Nanobody recognition of a bacterial ribonuclease HI

Target, bacterial ribonuclease HI: MSTKDTTFIYCDGSSRGNPGPAAIGVSFQDNDGIEFFFLSEKIGNATNNVAEWQALHRGMEEAIKKNLQKIKFRLDSELVVKQMKGEYKVKNKDLLVFKTKCESLKSSFQQFDIQYIPREQNTRADQLANLAQDAKV

Starting nanobody, numbered sequentially rather than by an antibody scheme: QVQLVESGGGLVQPGGRLRLSCAASGFTFDRYSMQWYRQSPGTERELVAAIAGGRGRTDYGDSVKGRFTISRDNAKTTVYLEMNSLKPEDTATYYCSAYRSGKLYWGRGTQVTVSS

Folding the sequences together gives this model.
Amino acid sequence: MSTKDTTFIYCDGSSRGNPGPAAIGVSFQDNDGIEFFFLSEKIGNATNNVAEWQALHRGMEEAIKKNLQKIKFRLDSELVVKQMKGEYKVKNKDLLVFKTKCESLKSSFQQFDIQYIPREQNTRADQLANLAQDAKV
Amino acid sequence: QVQLVESGGGLVQPGGRLRLSCAASGFTFDRYSMQWYRQSPGTERELVAAIAGGRGRTDYGDSVKGRFTISRDNAKTTVYLEMNSLKPEDTATYYCSAYRSGKLYWGRGTQVTVSS
Repeated sequence: MSTKDTTFIYCDGSSRGNPGPAAIGVSFQDNDGIEFFFLSEKIGNATNNVAEWQALHRGMEEAIKKNLQKIKFRLDSELVVKQMKGEYKVKNKDLLVFKTKCESLKSSFQQFDIQYIPREQNTRADQLANLAQDAKV
Repeated sequence: QVQLVESGGGLVQPGGRLRLSCAASGFTFDRYSMQWYRQSPGTERELVAAIAGGRGRTDYGDSVKGRFTISRDNAKTTVYLEMNSLKPEDTATYYCSAYRSGKLYWGRGTQVTVSS
């Protein structure tokens, strides 16, 4: 992936119950829409909002590891997007931990953007989260 | 124009092996993530294995991890699913799928039946 190009990072966190067994899916796509990397990870028991924040956090960590400089995150969680933008206050202590972590990582990027997208435009990240949530016997 | 044609399904005994192939045409194959889904009657399709475009990052559902291997041959525009240690619960129609930029394409499926 060229460091000159913007990377589009789609994140989804989901929980089977709220709280319940949760997972994240993260898709890394270049300017041409090619998915060159992804994450599919269990995260233990979590609420939906914690799972969404964790998806963003893990996406940022991996982007830094890959030395991606210009990133645009896309989430179907309006709450997480507005909280990360500072448009909503974060009063919940669990969510504040993730906001603090993500803010500290933000300075590692030359360009950082985050935007809300409708759920129907985030189906790939949802599929990747579901891959991680295969039923255990 | 986009075509995905699965082959290699069939009837196999528990503990057996199968190799599924998916021949792709009508698009720039190496620019797409490829994946295998499966579906048993009365259930939703589930993603089983995925391989990214480019350098071929792979991942698997827990129920098949260690037993199934996804791979691709960009020169032959073909994606594979090597299935080992097959169990009756792996019985399903297996679908090849291609993904890029929010769009999914589907094959018609190939049946895998694991039974005595």

All structures and effects on binding described here are predicted by a model, not measured in a laboratory.

Round 1. R31A/S33N/A50T is applied to the starting nanobody, the first template. In CDR1, R31 rests against target I34 and S33 hydrogen bonds to target E35; in CDR2, A50 lies against target F38. Computed binding goes down sharply, and the template is kept. The variant has no reliably modelled placement. Larger side chains at 33 and 50 may crowd the interface, but the three effects cannot be separated.

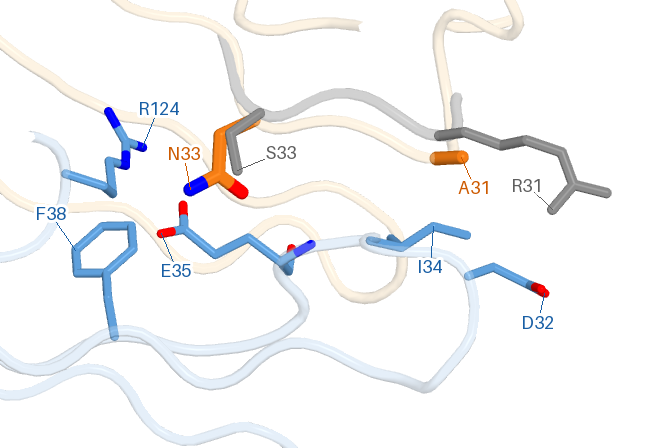
S33N and R31A overlaid on the template's pose near target D32, I34 and E35, with old side chains gray, new ones orange and target residues blue. Here and below, any dashes link polar atoms that lie close in one sampled model; some don't hold up in repeat predictions, and the text doesn't count them.

Round 2. S33A/D59Y/R100N alters all three CDRs. S33 bonds to target E35, D59 leans on target F38, and R100 hydrogen bonds to the backbone of target D32. The variant scores far below the template and is dropped. Its contacts are too uncertain to read. Alanine cannot supply the serine's hydroxyl and asparagine lacks the arginine's reach, so lost hydrogen bonds are a plausible cause.

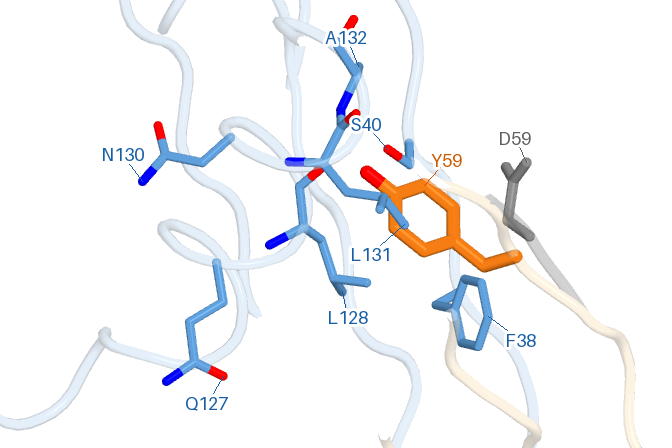
D59Y overlaid on the template's pose, near target F38, S40 and L131.

Round 3. The single change S33P replaces the CDR1 serine that bonds to target E35. Predicted binding is greatly reduced, and serine stays. No dependable complex emerges. Proline has neither a hydroxyl nor a backbone NH to offer a carboxylate, and it restricts the backbone, so the cost may come from the missing bond, an altered loop, or both.

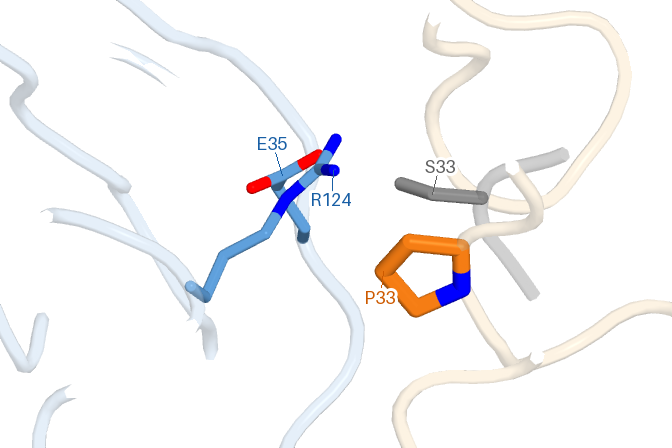
S33P beside target E35 and R124.

Round 4. R31K/Y99F/S101A makes three conservative changes. R31 touches target I34; in CDR3, Y99 hydrogen bonds to target Q29 and lies against target R124, while S101 forms a main-chain hydrogen bond with target G33. The set is computed to be strongly unfavorable and is discarded. K31 and A101 preserve the old contacts, and F99 meets target E35 and R124 without the bond to Q29. Elsewhere, binder S33 settles against target E35 and binder D59 leaves target F38. These modest shifts do not clearly explain so large a loss.

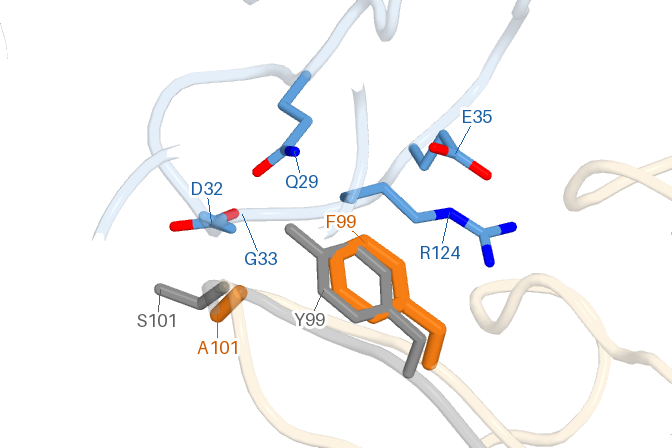
Y99F and S101A with target Q29, G33, E35 and R124.

Round 5. A52T enlarges a CDR2 alanine that sits against target F36 and F38. Computed binding goes up, and the variant becomes the template. T52 keeps both contacts and adds target E35 and F37. The short, branched side chain probably fills space along this target strand that alanine leaves empty. The gain comes even though framework D62 now lies near the similarly charged target D134.

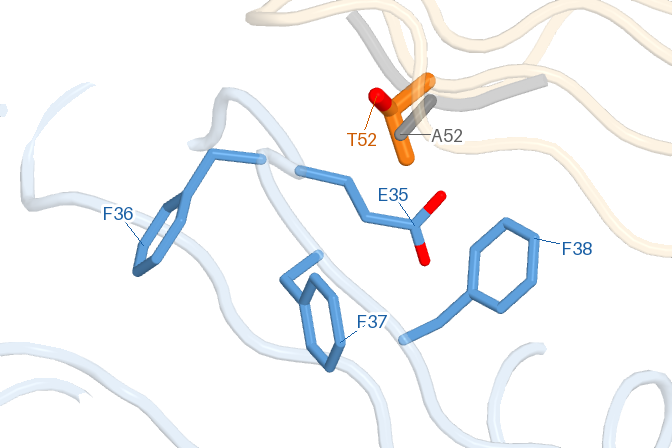
A52T alongside target E35, F36, F37 and F38.

Round 6. G53L/D59S/Y99T enlarges one residue and shrinks two. G53 only grazes target E35, D59 contacts target F38, and Y99 engages target Q29 and R124. The result falls far below the template, which is retained. The model cannot place this variant with confidence. Removal of the aromatic ring at 99 is one possible cause, although bulk at 53 or the shorter side chain at 59 could also matter.

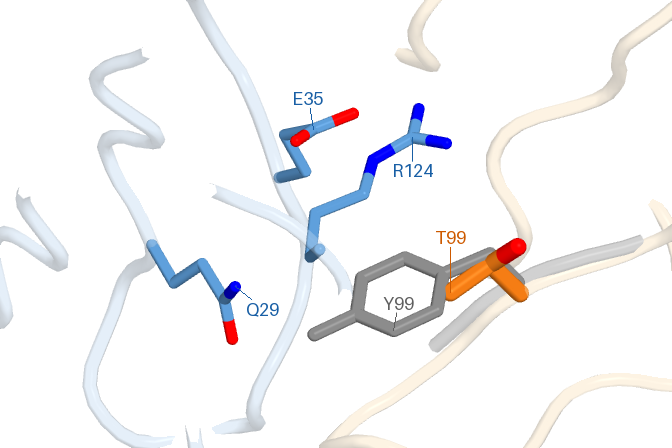
Y99T overlaid on the template's pose, with target Q29, E35 and R124.

Round 7. In A50L/T52V/S101R, the outgoing A50 touches target F38, T52 spans target E35 through F38, and S101 rests on target G33. Predicted binding is much reduced, and none of the changes is kept. L50 reaches target L128 as well as F38, R101 bonds to the backbone of target N31 and D32, and binder D59 gains target L131. However, V52 loses target F36 and F37, and framework L47 loses target Q127. The larger residues may make their new contacts by displacing the nanobody from a better fit.

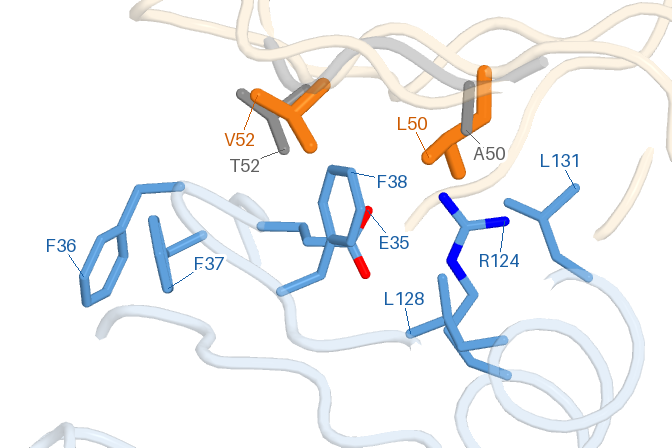
T52V and A50L among target E35 to F38, L128 and L131.

Round 8. A50N puts a polar amide in place of the methyl group lying against target F38. Computed binding drops steeply, so alanine remains. No trustworthy arrangement of the two chains is found. Asparagine is larger and costly to bury without hydrogen-bond partners. As the variants containing threonine and leucine here also fare badly, the likely reading is that position 50 has little spare room.

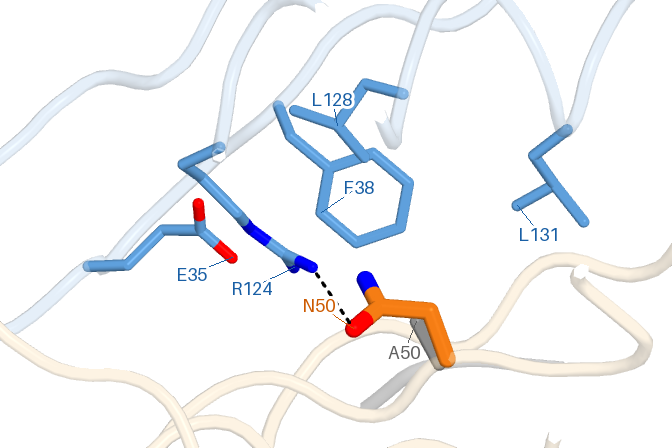
A50N near target F38, R124, L128 and L131.

Round 9. R31Y replaces a CDR1 arginine that, in the current template, forms a salt bridge with target D32 and lies against target I34. The change is computed to be highly unfavorable and is not adopted. The bound position becomes uncertain. Tyrosine cannot form the salt bridge, but that pairing is absent from the starting complex too, so a poor fit of the rigid ring beside this target loop is at least as plausible a cause.

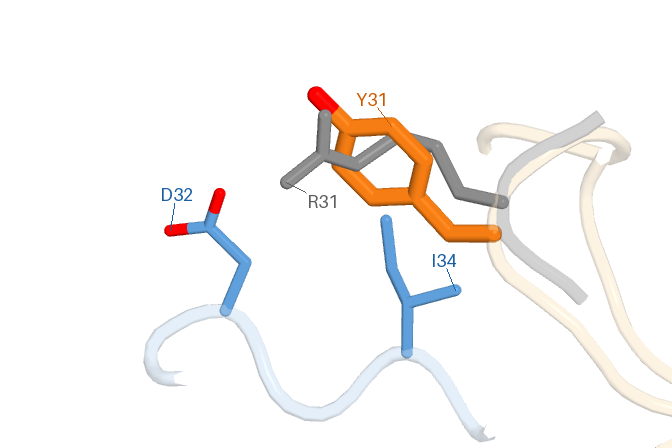
R31Y next to target D32 and I34.

Round 10. S33T/Y99G/S101L changes the serine bonded to target E35, the tyrosine meeting target Q29 and R124, and the serine resting on target G33. The variant scores far below the template and is set aside. Its modelled interface is unreliable. Threonine retains a hydroxyl but adds a branch, glycine removes the whole ring, and leucine adds bulk near the target's backbone; any of these could contribute.

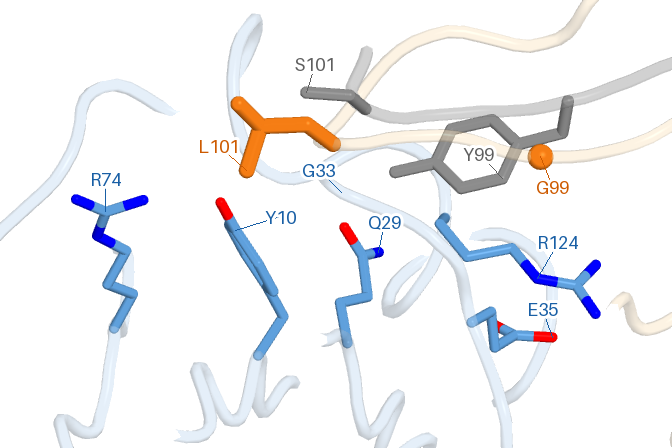
S101L and Y99G with target Q29, G33, E35 and R124.

Round 11. T58P changes a CDR2 residue in only marginal contact with target F38. Predicted binding is heavily reduced, and the template stands. The model finds no convincing way to dock the variant. With so little direct contact to lose, the likely cause is proline's effect on the backbone, which holds the neighboring R57 and D59 against target F38.

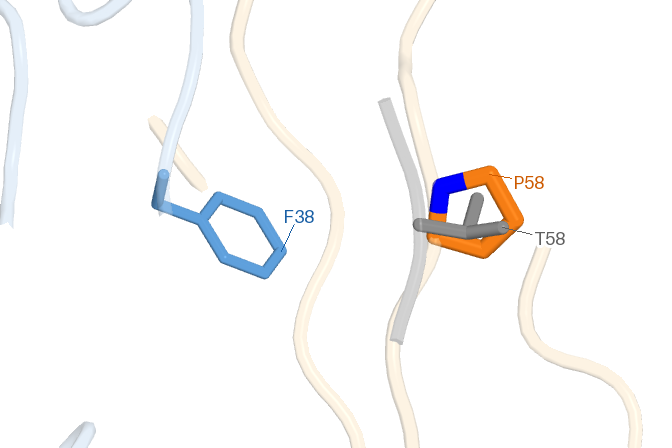
T58P beside target F38.

Round 12. G53A/Y99F/S101G touches CDR2 and CDR3. G53 brushes target E35, Y99 bonds to target Q29 and leans on R124, and S101 contacts target G33. Predicted binding is improved, and all three changes enter the template. A53 lightly touches target I34 and E35, F99 lies against target Q29, E35 and R124, and G101 makes a main-chain hydrogen bond with target G33. Binder Y37 and R100 gain packing against target Q127 and G33, respectively. The hydroxyl at 99 thus appears dispensable, and glycine may ease the approach of CDR3. Y99F also occurs in the unfavorable round 4, so context matters and no single change can take the credit.

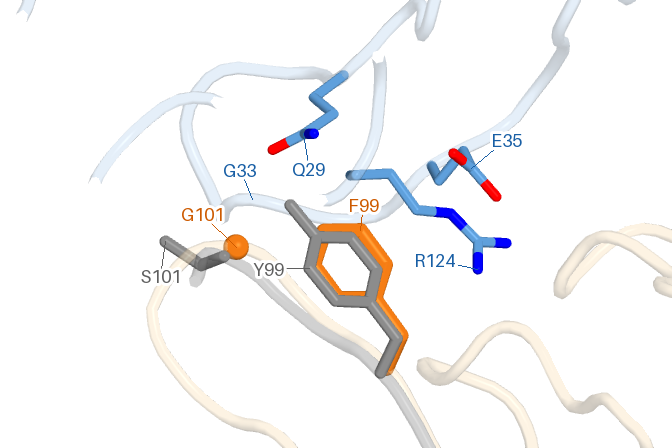
Y99F and S101G facing target Q29, G33, E35 and R124.

Round 13. I51F enlarges a CDR2 residue with no persistent contact to the target. Computed binding goes down, and isoleucine is kept. F51 likewise finds no lasting partner on the target, while binder R100 loses its contact with target G33. The effect is presumably indirect: this position usually points into the nanobody's core, where a ring could shift the surrounding loops.

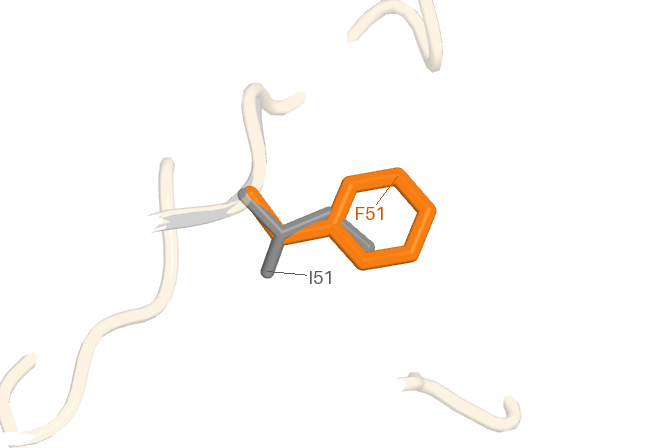
I51F, with no target residue near enough to be shown.

Round 14. R31H/R57K/R100G replaces three arginines. R31 touches target I34; R57 lies on target F37 and F38 and bonds to the backbone of F38; R100 bonds to the backbone of target D32 and covers D32 through I34. The combination is computed to be very unfavorable and is rejected. H31 still touches target I34, and K57 keeps target F37 and the backbone bond but no longer packs against F38. G100 has no stable contact at all. The lost coverage at 100 and 57 probably accounts for the decline, in unknown proportions.

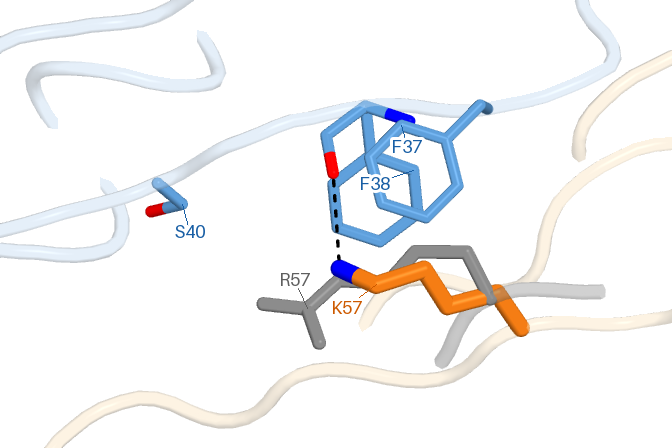
R57K near target F37, F38 and S40.

Round 15. S33H/A53R/D59M acts on CDR1 and CDR2. S33 both bonds to and presses against target E35, A53 skims target I34 and E35, and D59 rests on target F38. Computed binding goes down by a wide margin, leaving the template as it is. No well-defined complex is predicted. Histidine and arginine may be too large for two positions that converge on target E35, and the effect of methionine cannot be judged separately.

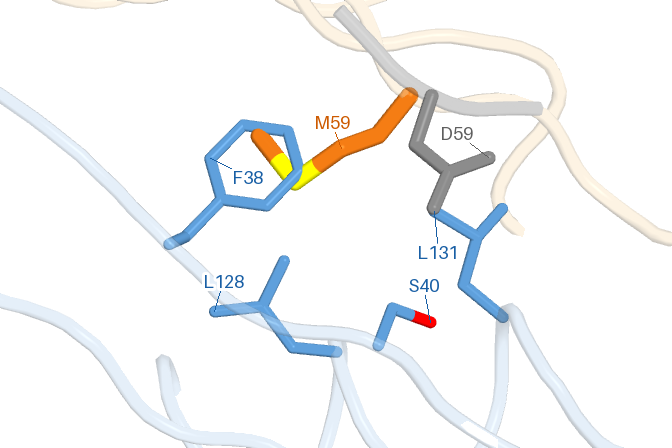
D59M overlaid on the template's pose, with target F38, S40, L128 and L131.

Round 16. Q35Y/R57Y/F99K changes one residue in each CDR. Binder Q35 hydrogen bonds to target R124, R57 engages target F37 and F38, and F99 contacts target Q29, E35 and R124. The variant scores far below the template and is not carried forward. Its position on the target is unresolved. Two partners of target R124 change at once, one becoming a bulky ring and the other a like charge, which could be enough to disrupt the site.

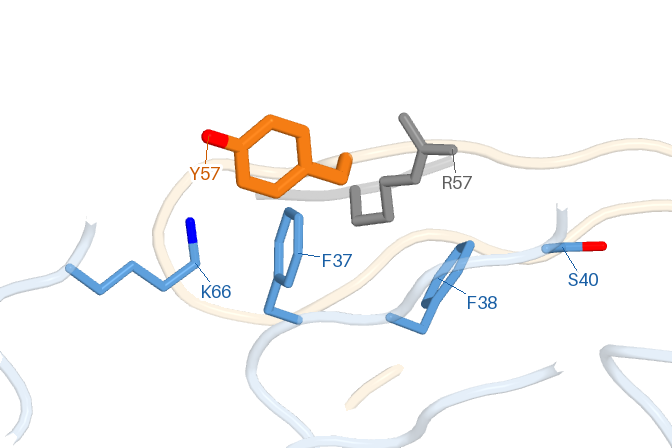
R57Y with target F37, F38, S40 and K66.

Round 17. R31S/R57Y/T58A replaces R31, which touches target I34, R57, which lies on target F37 and F38 and bonds to the latter's backbone, and T58, which just reaches target F38. The variant scores above the template and replaces it. S31 retains target I34, and A58 remains at the edge of target F38. Y57 lies against both target phenylalanines without the backbone bond, and binder R100 loses its contact with target G33. Aromatic packing at 57 may compensate for the missing bond, though no variant isolates it. The result also suggests that the loss in round 16 owes more to the changes at 35 and 99.

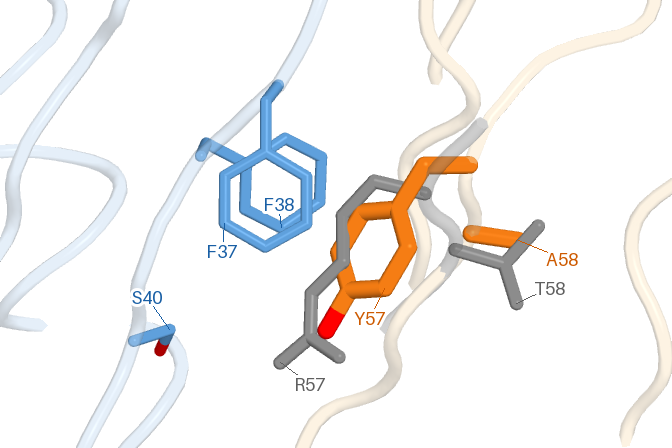
R57Y and T58A beside target F37, F38 and S40.

The best design overall is that of round 17, which carries R31S/A52T/G53A/R57Y/T58A/Y99F/S101G. It scores far above the starting nanobody, and its interface is predicted with confidence.

Final sequence: QVQLVESGGGLVQPGGRLRLSCAASGFTFDSYSMQWYRQSPGTERELVAAITAGRGYADYGDSVKGRFTISRDNAKTTVYLEMNSLKPEDTATYYCSAFRGGKLYWGRGTQVTVSS

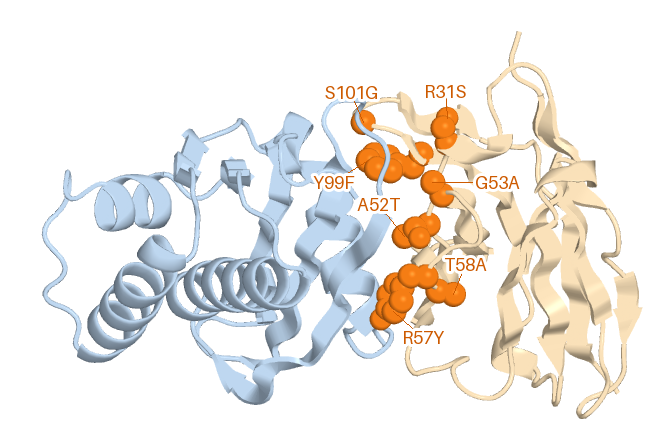
The whole final complex, with the target pale blue, the nanobody pale orange and side chains that differ from the start as orange spheres.

The predictions favor a binder that covers the target's aromatic strand, F36 to F38, with a closely fitted CDR2. This means a small alanine at 50, threonine at 52, and a side chain at 57, such as tyrosine or arginine, that can lie across target F37 and F38. Binder D59 adds a further contact with target F38. Of the retained changes, only A52T is shown to be favorable on its own.

Along the adjoining target loop, D32 to E35, the models favor a small hydrogen-bond donor, serine, at binder position 33 and a long arginine at 100. Alanine at 53 and glycine at 101 bond to this loop through their backbones, and position 31 can touch target I34 without a positive charge. Target R124 is met by binder Q35 and an aromatic ring at 99 that needs no hydroxyl. The framework, never varied here, completes the interface, with Y37 and L47 against the target helix bearing Q127 and L131, and D62 paired with target K42.

The predictions disfavor proline at binder positions 33 and 58, asparagine at 50, tyrosine at 31 and phenylalanine at 51. Less directly, the combined changes argue against bulky residues at 33, 50, 53 and 101, and against removing the ring at 99 or the arginine at 100. Added bulk is computed to help when it extends the existing fit, and new contacts are no assurance of a gain when established ones are lost.